The surface at the centre of this story was a patch of loops, bordered by helices and a short piece of strand, on peptide chain release factor N(5)-glutamine methyltransferase from Peptostreptococcaceae. The binder covering it was an antibody Fv.

Here is the target: MGLDFYVQEGVLIPRPDTEILVEEVIELGKNKGPINILDIGTGSGAITVSLAKYLESAKITSVDISDIALEIGKKNAKSNNVNDRITFIKSDLFTNIDDSMRFDIIVSNPPYIKREVIETLDKQVKDFEPYSALEGGIDGLDFYRAITTQAKKYLNKGGILAYEVGHDQREEVSKLMKSNGYTNIYTRKDLQQIDRVVIGNIL

And here is the starting design: VH: EVQLVESGAEVKKPGSSVKVSCKASGYTFKSYVIHWVRQAPGQGLEWMGGINIAFGYQYYAQKFQGRVTITADESTSTAYMELSSLRSEDTAVYYCARGPSLIRGLLDVWGQGTTVTVSS VL: QSALTQPASVSGSLGQSVTISCTGTSSDIGAGYYVSWYQQHPGKAPNLMIYETKRPSGVSNRFSGSKSGNTASLTISGLQAEDEADYYCSSYAGDNTIVFGGGTKLTVL

Predicted starting complex, target first:
Amino acid sequence: MGLDFYVQEGVLIPRPDTEILVEEVIELGKNKGPINILDIGTGSGAITVSLAKYLESAKITSVDISDIALEIGKKNAKSNNVNDRITFIKSDLFTNIDDSMRFDIIVSNPPYIKREVIETLDKQVKDFEPYSALEGGIDGLDFYRAITTQAKKYLNKGGILAYEVGHDQREEVSKLMKSNGYTNIYTRKDLQQIDRVVIGNIL
Amino acid sequence: EVQLVESGAEVKKPGSSVKVSCKASGYTFKSYVIHWVRQAPGQGLEWMGGINIAFGYQYYAQKFQGRVTITADESTSTAYMELSSLRSEDTAVYYCARGPSLIRGLLDVWGQGTTVTVSS
Amino acid sequence: QSALTQPASVSGSLGQSVTISCTGTSSDIGAGYYVSWYQQHPGKAPNLMIYETKRPSGVSNRFSGSKSGNTASLTISGLQAEDEADYYCSSYAGDNTIVFGGGTKLTVL
């Protein structure tokens, strides 16, 4: 909180409620010296820039499929003087990440849609209505499933996977991580006692 | 009605290239991934790659990396697959199909297929 | 090479039920990725019949899908002559690849 982000004239960059995720990852990464962090889904750069700012020895790889998101993220990194520690990559999740790369922390706030909207779309879309790339799939978990499964290949031993979750997703995301071999799975809540973060690690 | 209509059959010589088109109608073209799948005579289905049209992002199966180029033209709602350095084992029916994303692996509408014959 | 394993053929009599299996690995079906099933009649394009456990509009309720561990199954009840076709399963494989099974020829006796 208190970080400066680029705001285009006449357009405000949304601030997702990512503060709990960022704070937890900072806590997990502080006093660990040089660590490598992967942020999946650059967006405005809020997670990437915040982690680079508060974890001074960290190197961040930040990936997004959207050229617009990467452009905004680069501007925010430069305006906060952290661009020299961030590598931005155009990638659909892990598709353009080198097989030799390894990370100590993988963090993501995957897109999701409110359940009411998804149920309405599912009834109408079963018959070939378009899906958005921002949809979470039939059960809202497509991105979590793909990231949780694929991240194992890119995590160092003892590495951490950290997610922001929707208020009704904590249980399902925790089960998904457990079934994929992650351990020490725990959650963080916001001040209103709503689950916002799920963390697990690979031993 | 959602449709994918592919270009006509092709007869090619080894070493040449083929470019198959896939024209979409009845839905918002850029909201889907277009996939390419081939089927050699008497054989099963083989995924070659695809394109997320909204973001201009291509996917390629490792087997075809370097020989296949997948593109799309939003103004005509048409996707293309070009396969170069053709060999006789590239003789197959080439399908386009759409899906909501790569990670769902779902191909809900298919083109009729384009037969490509590679012979001397 | 990374293919899902299906029996080469299955058969059943009119009105009976058959089940076609599709076995993968911990990196595809076993990772919880959706399994899709396609029907292909000779000379025709494949047709989506099932994705995970859901049927597209227009697909008979005689078709159902299930998944457990590394294995998915397609069950066709009340077999009819038009069900005679090749059936393929598919899944995202987690290595940025979509994989298909080798296909199963269903013969209706």

All the structures and binding effects I describe were predicted by a model, so please don't take them as experimental findings. Numbering runs sequentially along each chain, without an antibody scheme. Each candidate made one change to the best design so far, which I'll call the baseline.

We began in CDR-L1 with light-chain Y33R, which was predicted to bind far worse. The tyrosine had rested against a target helix at Arg145, Ala146 and Thr149, and with arginine the model could not place the antibody reliably. A flat ring probably suited that helix better than a flexible, positive side chain brought up beside the target's own arginine.

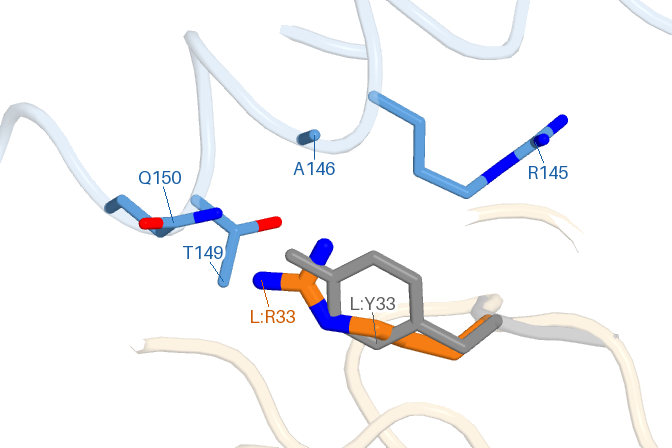
Light-chain Y33R is overlaid on the baseline pose, with the old side chain gray, the new one orange, and target Arg145, Ala146, Thr149 and Gln150 blue. Only one of the repeated predictions is pictured each time, with dashes for its possible hydrogen bonds; a bond that most other predictions lack is treated as absent in the text.

Next came heavy-chain D108I, and predicted binding was much worse. This CDR-H3 aspartate had no steady contact with the target, and the candidate gave no dependable pose, so contacts did not explain the drop. An aspartate here often helps organize the base of the loop, which a hydrophobic isoleucine may have failed to do.

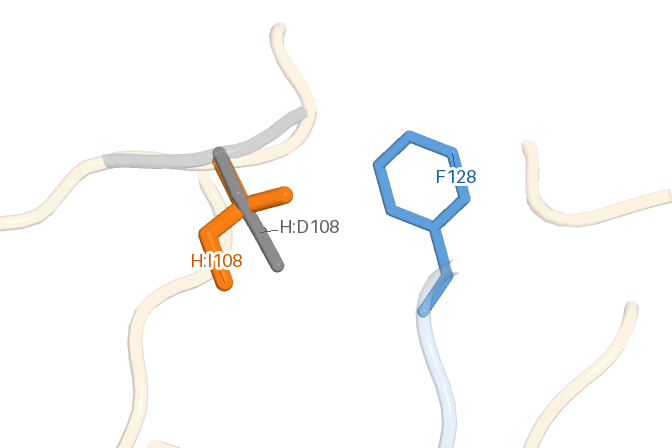
Heavy-chain D108I is overlaid on the baseline pose near target Phe128.

At the other end of CDR-H3, heavy-chain R98S was also predicted to bind far worse. The arginine had made no lasting target contact, and the serine complex was uncertain. In many antibodies this arginine pairs with the aspartate we just discussed, so my inference is that both supported the loop's shape.

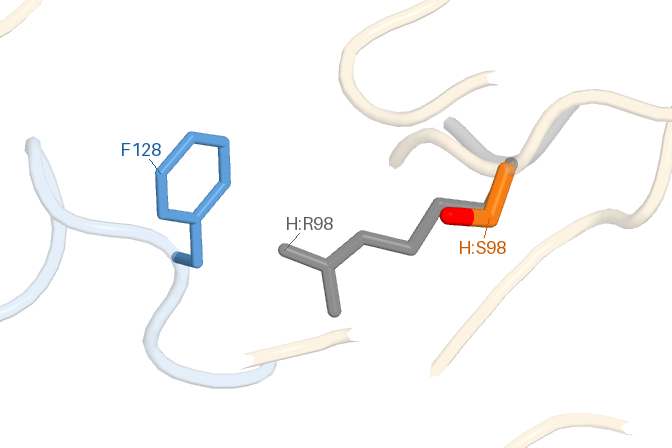
Heavy-chain R98S appears on the baseline pose with target Phe128.

Moving to CDR-H2, the candidate with heavy-chain F55Q was predicted to bind much worse. The phenylalanine had lain against target Ile65 and Ser66 and made a backbone hydrogen bond to target Lys90. No convincing pose emerged with glutamine. It has the same backbone groups, so the likelier loss was the hydrophobic ring covering the isoleucine.

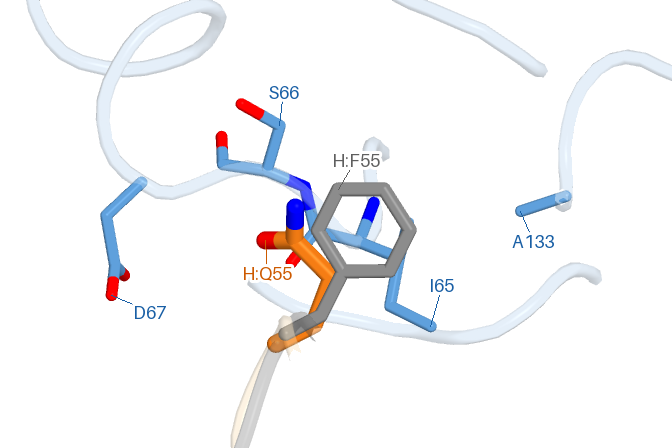
Heavy-chain F55Q is laid onto the baseline pose beside target Ile65, Ser66 and Asp67.

Heavy-chain Y32F, in CDR-H1, was predicted to bind worse. The tyrosine had only grazed target Phe128, yet removing its hydroxyl left the antibody's placement in doubt. So faint a contact offered little explanation.

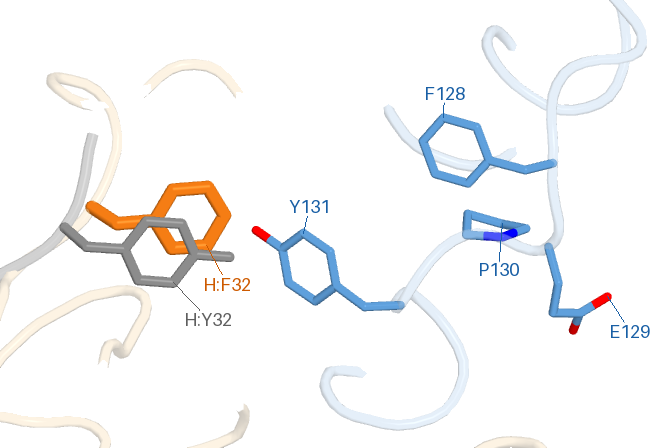
Heavy-chain Y32F is shown with target Phe128, Glu129, Pro130 and Tyr131.

With heavy-chain Y57K, the model predicted far worse binding. This CDR-H2 tyrosine had touched target Ile65, Lys90, Ser91, Asp92 and Thr95, and had hydrogen-bonded to that threonine. The lysine candidate had no trustworthy pose. A slender chain presumably could not replace the broad ring, and its charge may have been unwelcome near target Lys90.

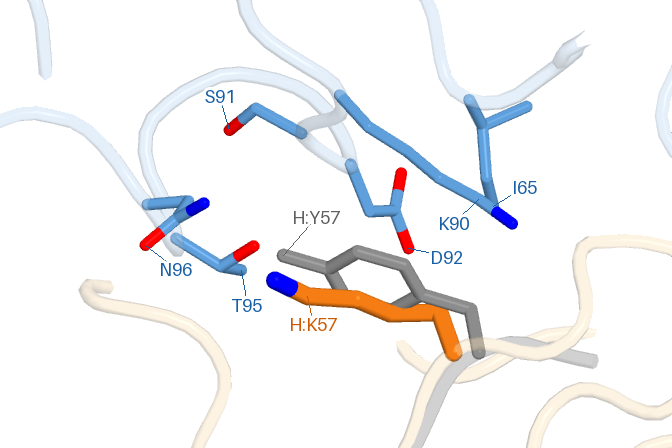
Heavy-chain Y57K is overlaid on the baseline pose among target Ile65, Lys90, Asp92 and Thr95.

Back in CDR-L1, light-chain Y34S was predicted to bind much worse. The tyrosine had leaned on target Ile138 and formed hydrogen bonds to its backbone and to target Asp139 and Asp142. With serine, the complex could not be modelled with confidence. Serine kept a hydroxyl, but was probably too short to deliver it to this acidic stretch.

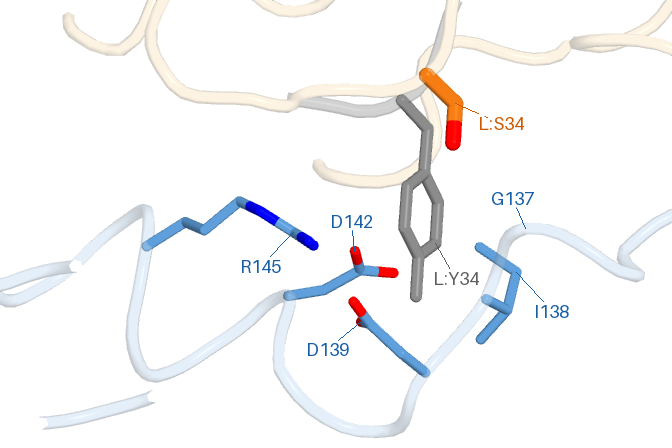
Light-chain Y34S is shown with target Ile138, Asp139 and Asp142.

Light-chain N96T, in CDR-L3, left predicted binding about the same. Both residues sat against target Thr95, suggesting that either small polar side chain would serve. The pose shifted, with heavy-chain Arg104 gaining a salt bridge to target Glu135 and light-chain Tyr34 settling against target Asp142. Those additions brought no net advantage, and the change was not kept.

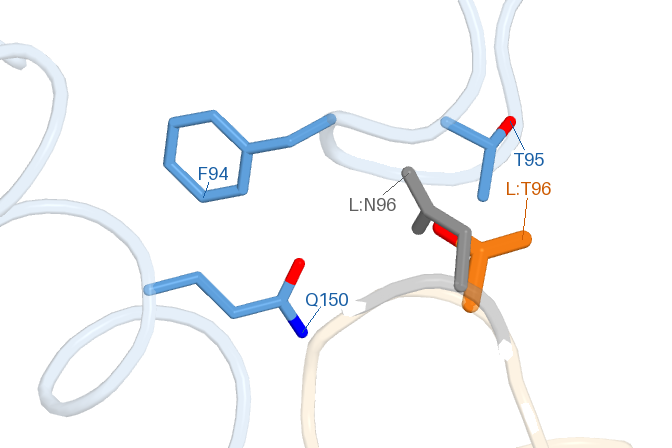
Light-chain N96T appears beside target Phe94, Thr95 and Gln150.

Two positions away, light-chain G94K was predicted to bind far worse. The glycine had just brushed target Gln150, and no reliable arrangement was found with lysine. There may have been too little room for a long side chain, or the loop may have needed glycine's backbone freedom.

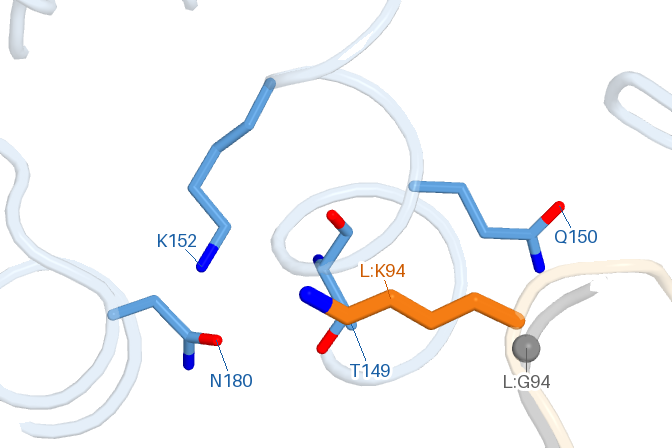
Light-chain G94K is laid onto the baseline pose near target Thr149, Gln150 and Lys152.

For heavy-chain R104S, the prediction was again much worse binding. From CDR-H3, the arginine had reached target Gly137 and Asp142, forming a salt bridge with the aspartate. Serine had neither the length nor the charge for that job, which plausibly explained its uncertain pose.

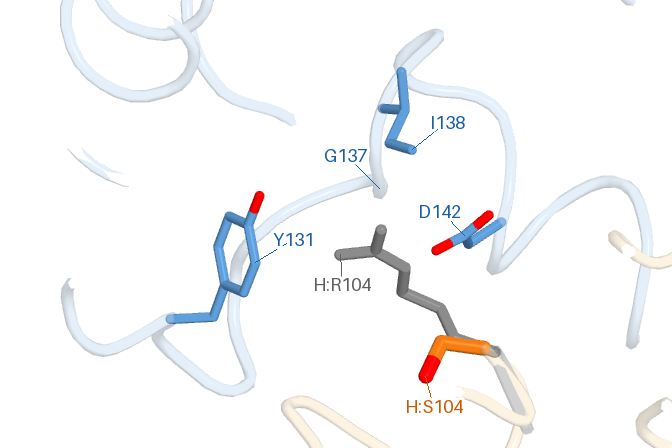
Heavy-chain R104S is overlaid on the baseline pose with target Gly137, Ile138 and Asp142.

Returning to CDR-H2, heavy-chain Y57F was predicted to bind better, and it replaced the starting design as the baseline. Phenylalanine gave up the hydrogen bond to target Thr95, but kept all the ring's packing partners and added target Asn96. The pose shifted, and the antibody's own light-chain Asn96 now hydrogen-bonded to target Thr95. Taken with the lysine result, this suggested that the ring was what mattered and the hydroxyl was dispensable.

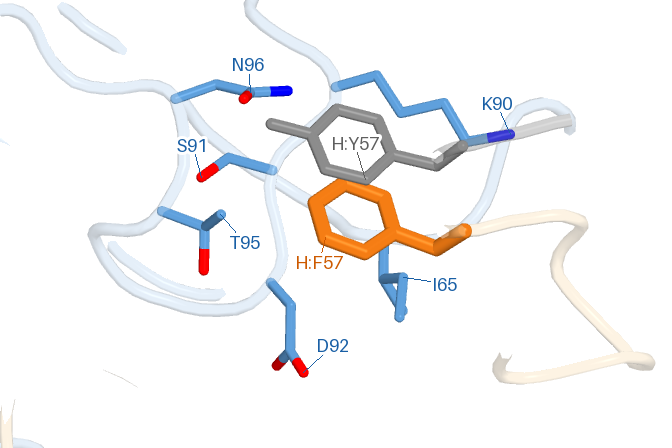
Heavy-chain Y57F is shown among target Ile65, Lys90, Ser91, Asp92, Thr95 and Asn96.

Against that baseline, light-chain R55T made no appreciable difference to predicted binding. Neither residue at this CDR-L2 position held a steady target contact, consistent with a site outside the interface. The arginine stayed.

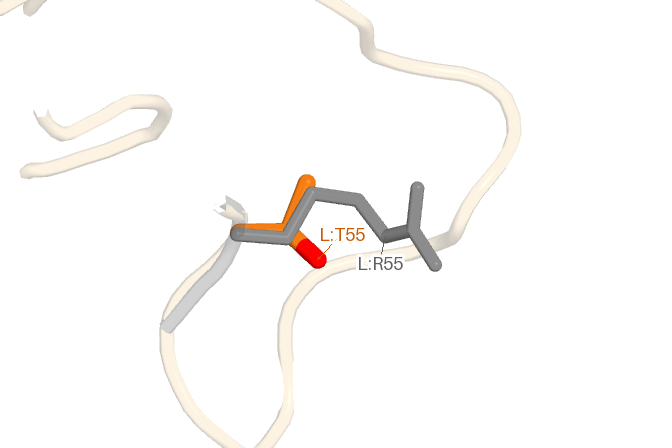
Light-chain R55T is shown with the old binder laid onto the new pose and no target residue close enough to draw.

The candidate carrying light-chain N96E was predicted to bind worse. Glutamate still touched target Thr95, but lost the hydrogen bond that asparagine made in this baseline. It also brought a negative charge near target Asp92, which may have added to the cost.

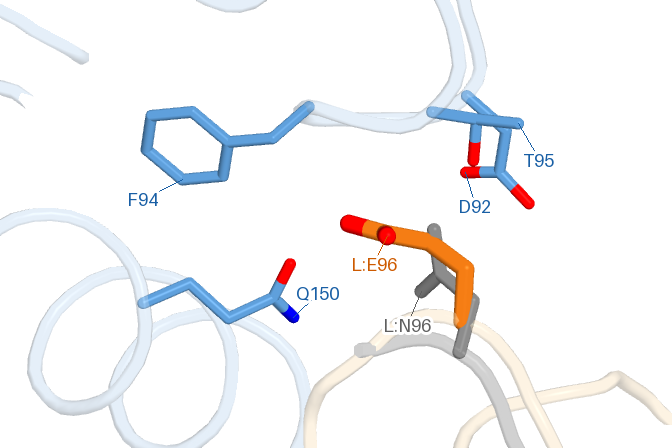
Light-chain N96E appears with target Asp92, Phe94, Thr95 and Gln150.

Heavy-chain Y59V led to far worse predicted binding. This CDR-H2 tyrosine had both pressed against target Asp92 and hydrogen-bonded to it, whereas the valine candidate could not be placed with any assurance. Short and nonpolar, valine probably offered the carboxylate nothing in exchange.

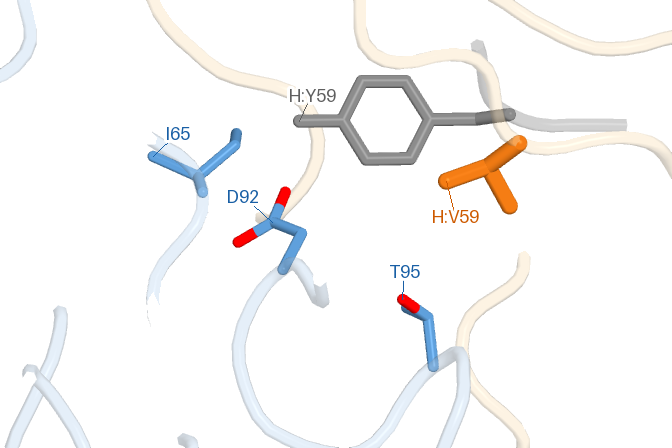
Heavy-chain Y59V is shown beside target Ile65, Asp92 and Thr95.

Heavy-chain Y32F then came up again, now alongside heavy-chain Phe57, and was predicted to bind about as well as the baseline. The tyrosine's glancing contact, here with target Glu129, disappeared, while heavy-chain Pro100 gained contact with target Tyr131. The change was not kept. Its earlier cost apparently depended on the surrounding design or pose.

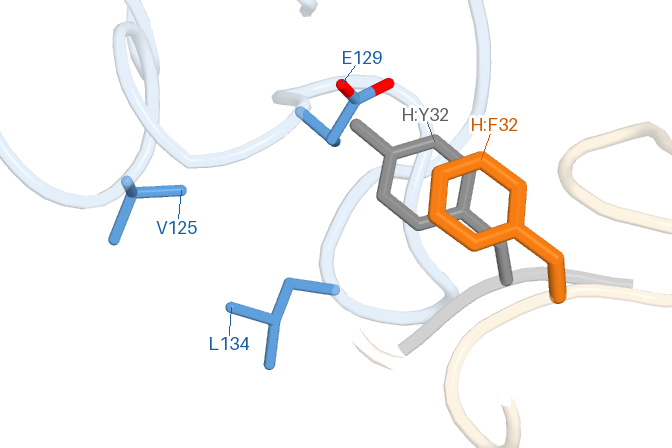
Heavy-chain Y32F appears with target Val125, Glu129 and Leu134.

With light-chain N96H, predicted binding was essentially unchanged. Histidine traded the hydrogen bond to target Thr95 for one to target Gln150, while resting against target Phe94 and Thr95. As the pose moved, light-chain Ser57 gained a hydrogen bond to the backbone of target Asp127, and heavy-chain Arg104 lost touch with target Gly137. Gains and losses seemed to cancel, and the asparagine remained.

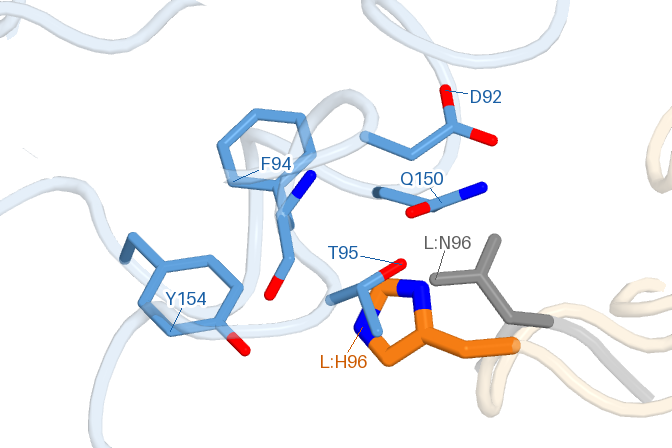
Light-chain N96H is shown with target Phe94, Thr95 and Gln150.

Between two rings of CDR-H2, heavy-chain G56D was predicted to bind better and became the baseline. Glycine had scarcely reached target Lys90, whereas aspartate made a backbone hydrogen bond to it. Heavy-chain Asn52 also came against target Ile65, and heavy-chain Arg104 lost its contact with target Gly137. The aspartate may have seated the loop more favorably, and a negative charge could suit the nearby lysine, though no salt bridge between them was seen.

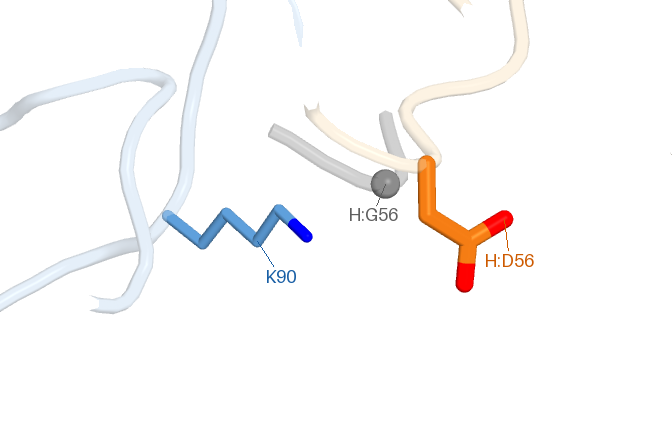
Heavy-chain G56D appears beside target Lys90.

That made the best design overall the one combining heavy-chain Y57F and G56D. It was predicted to bind far better than the start, with moderate confidence in its modelled interface.

Here is its sequence: VH: EVQLVESGAEVKKPGSSVKVSCKASGYTFKSYVIHWVRQAPGQGLEWMGGINIAFDFQYYAQKFQGRVTITADESTSTAYMELSSLRSEDTAVYYCARGPSLIRGLLDVWGQGTTVTVSS VL: QSALTQPASVSGSLGQSVTISCTGTSSDIGAGYYVSWYQQHPGKAPNLMIYETKRPSGVSNRFSGSKSGNTASLTISGLQAEDEADYYCSSYAGDNTIVFGGGTKLTVL

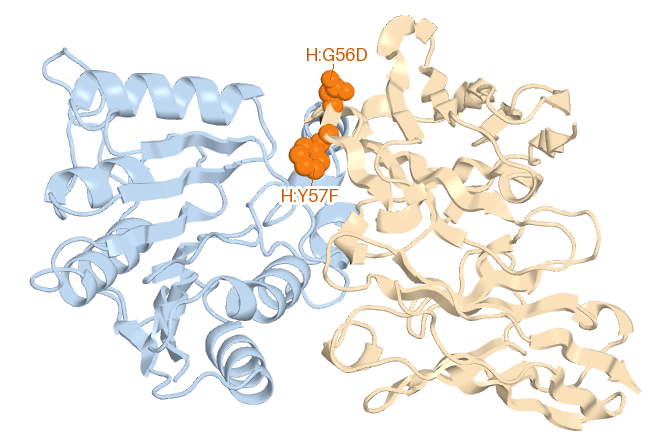
The whole final complex is shown with the target pale blue, the binder pale orange, and the side chains that differ from the start as orange spheres.

So what did this target want from a binder? Over target Ile65 and the stretch from Lys90 to Asn96, the predictions favored an aromatic CDR-H2: phenylalanines at heavy-chain 55 and 57, an aspartate between them, and a tyrosine at heavy-chain 59 to hydrogen-bond with target Asp92. Around target Asp142, they favored long side chains able to donate hydrogen bonds, namely light-chain Tyr34 and heavy-chain Arg104, although the arginine showed only packing there in the final model. Along the target helix bearing Arg145 and Ala146, they favored the ring of light-chain Tyr33. Heavy-chain Ile103 and light-chain Tyr92 also contacted the target, but were never varied.

The predictions further favored keeping light-chain Gly94, which ended with a backbone hydrogen bond to target Gln150, and heavy-chain Arg98 and Asp108 at the base of CDR-H3. Light-chain 96 tolerated asparagine, threonine or histidine where each was tried, while glutamate fared worse. Above all, the predictions argued against trading the interface rings for small, flexible or positively charged side chains, and against assuming that a residue with no target contact was free to change.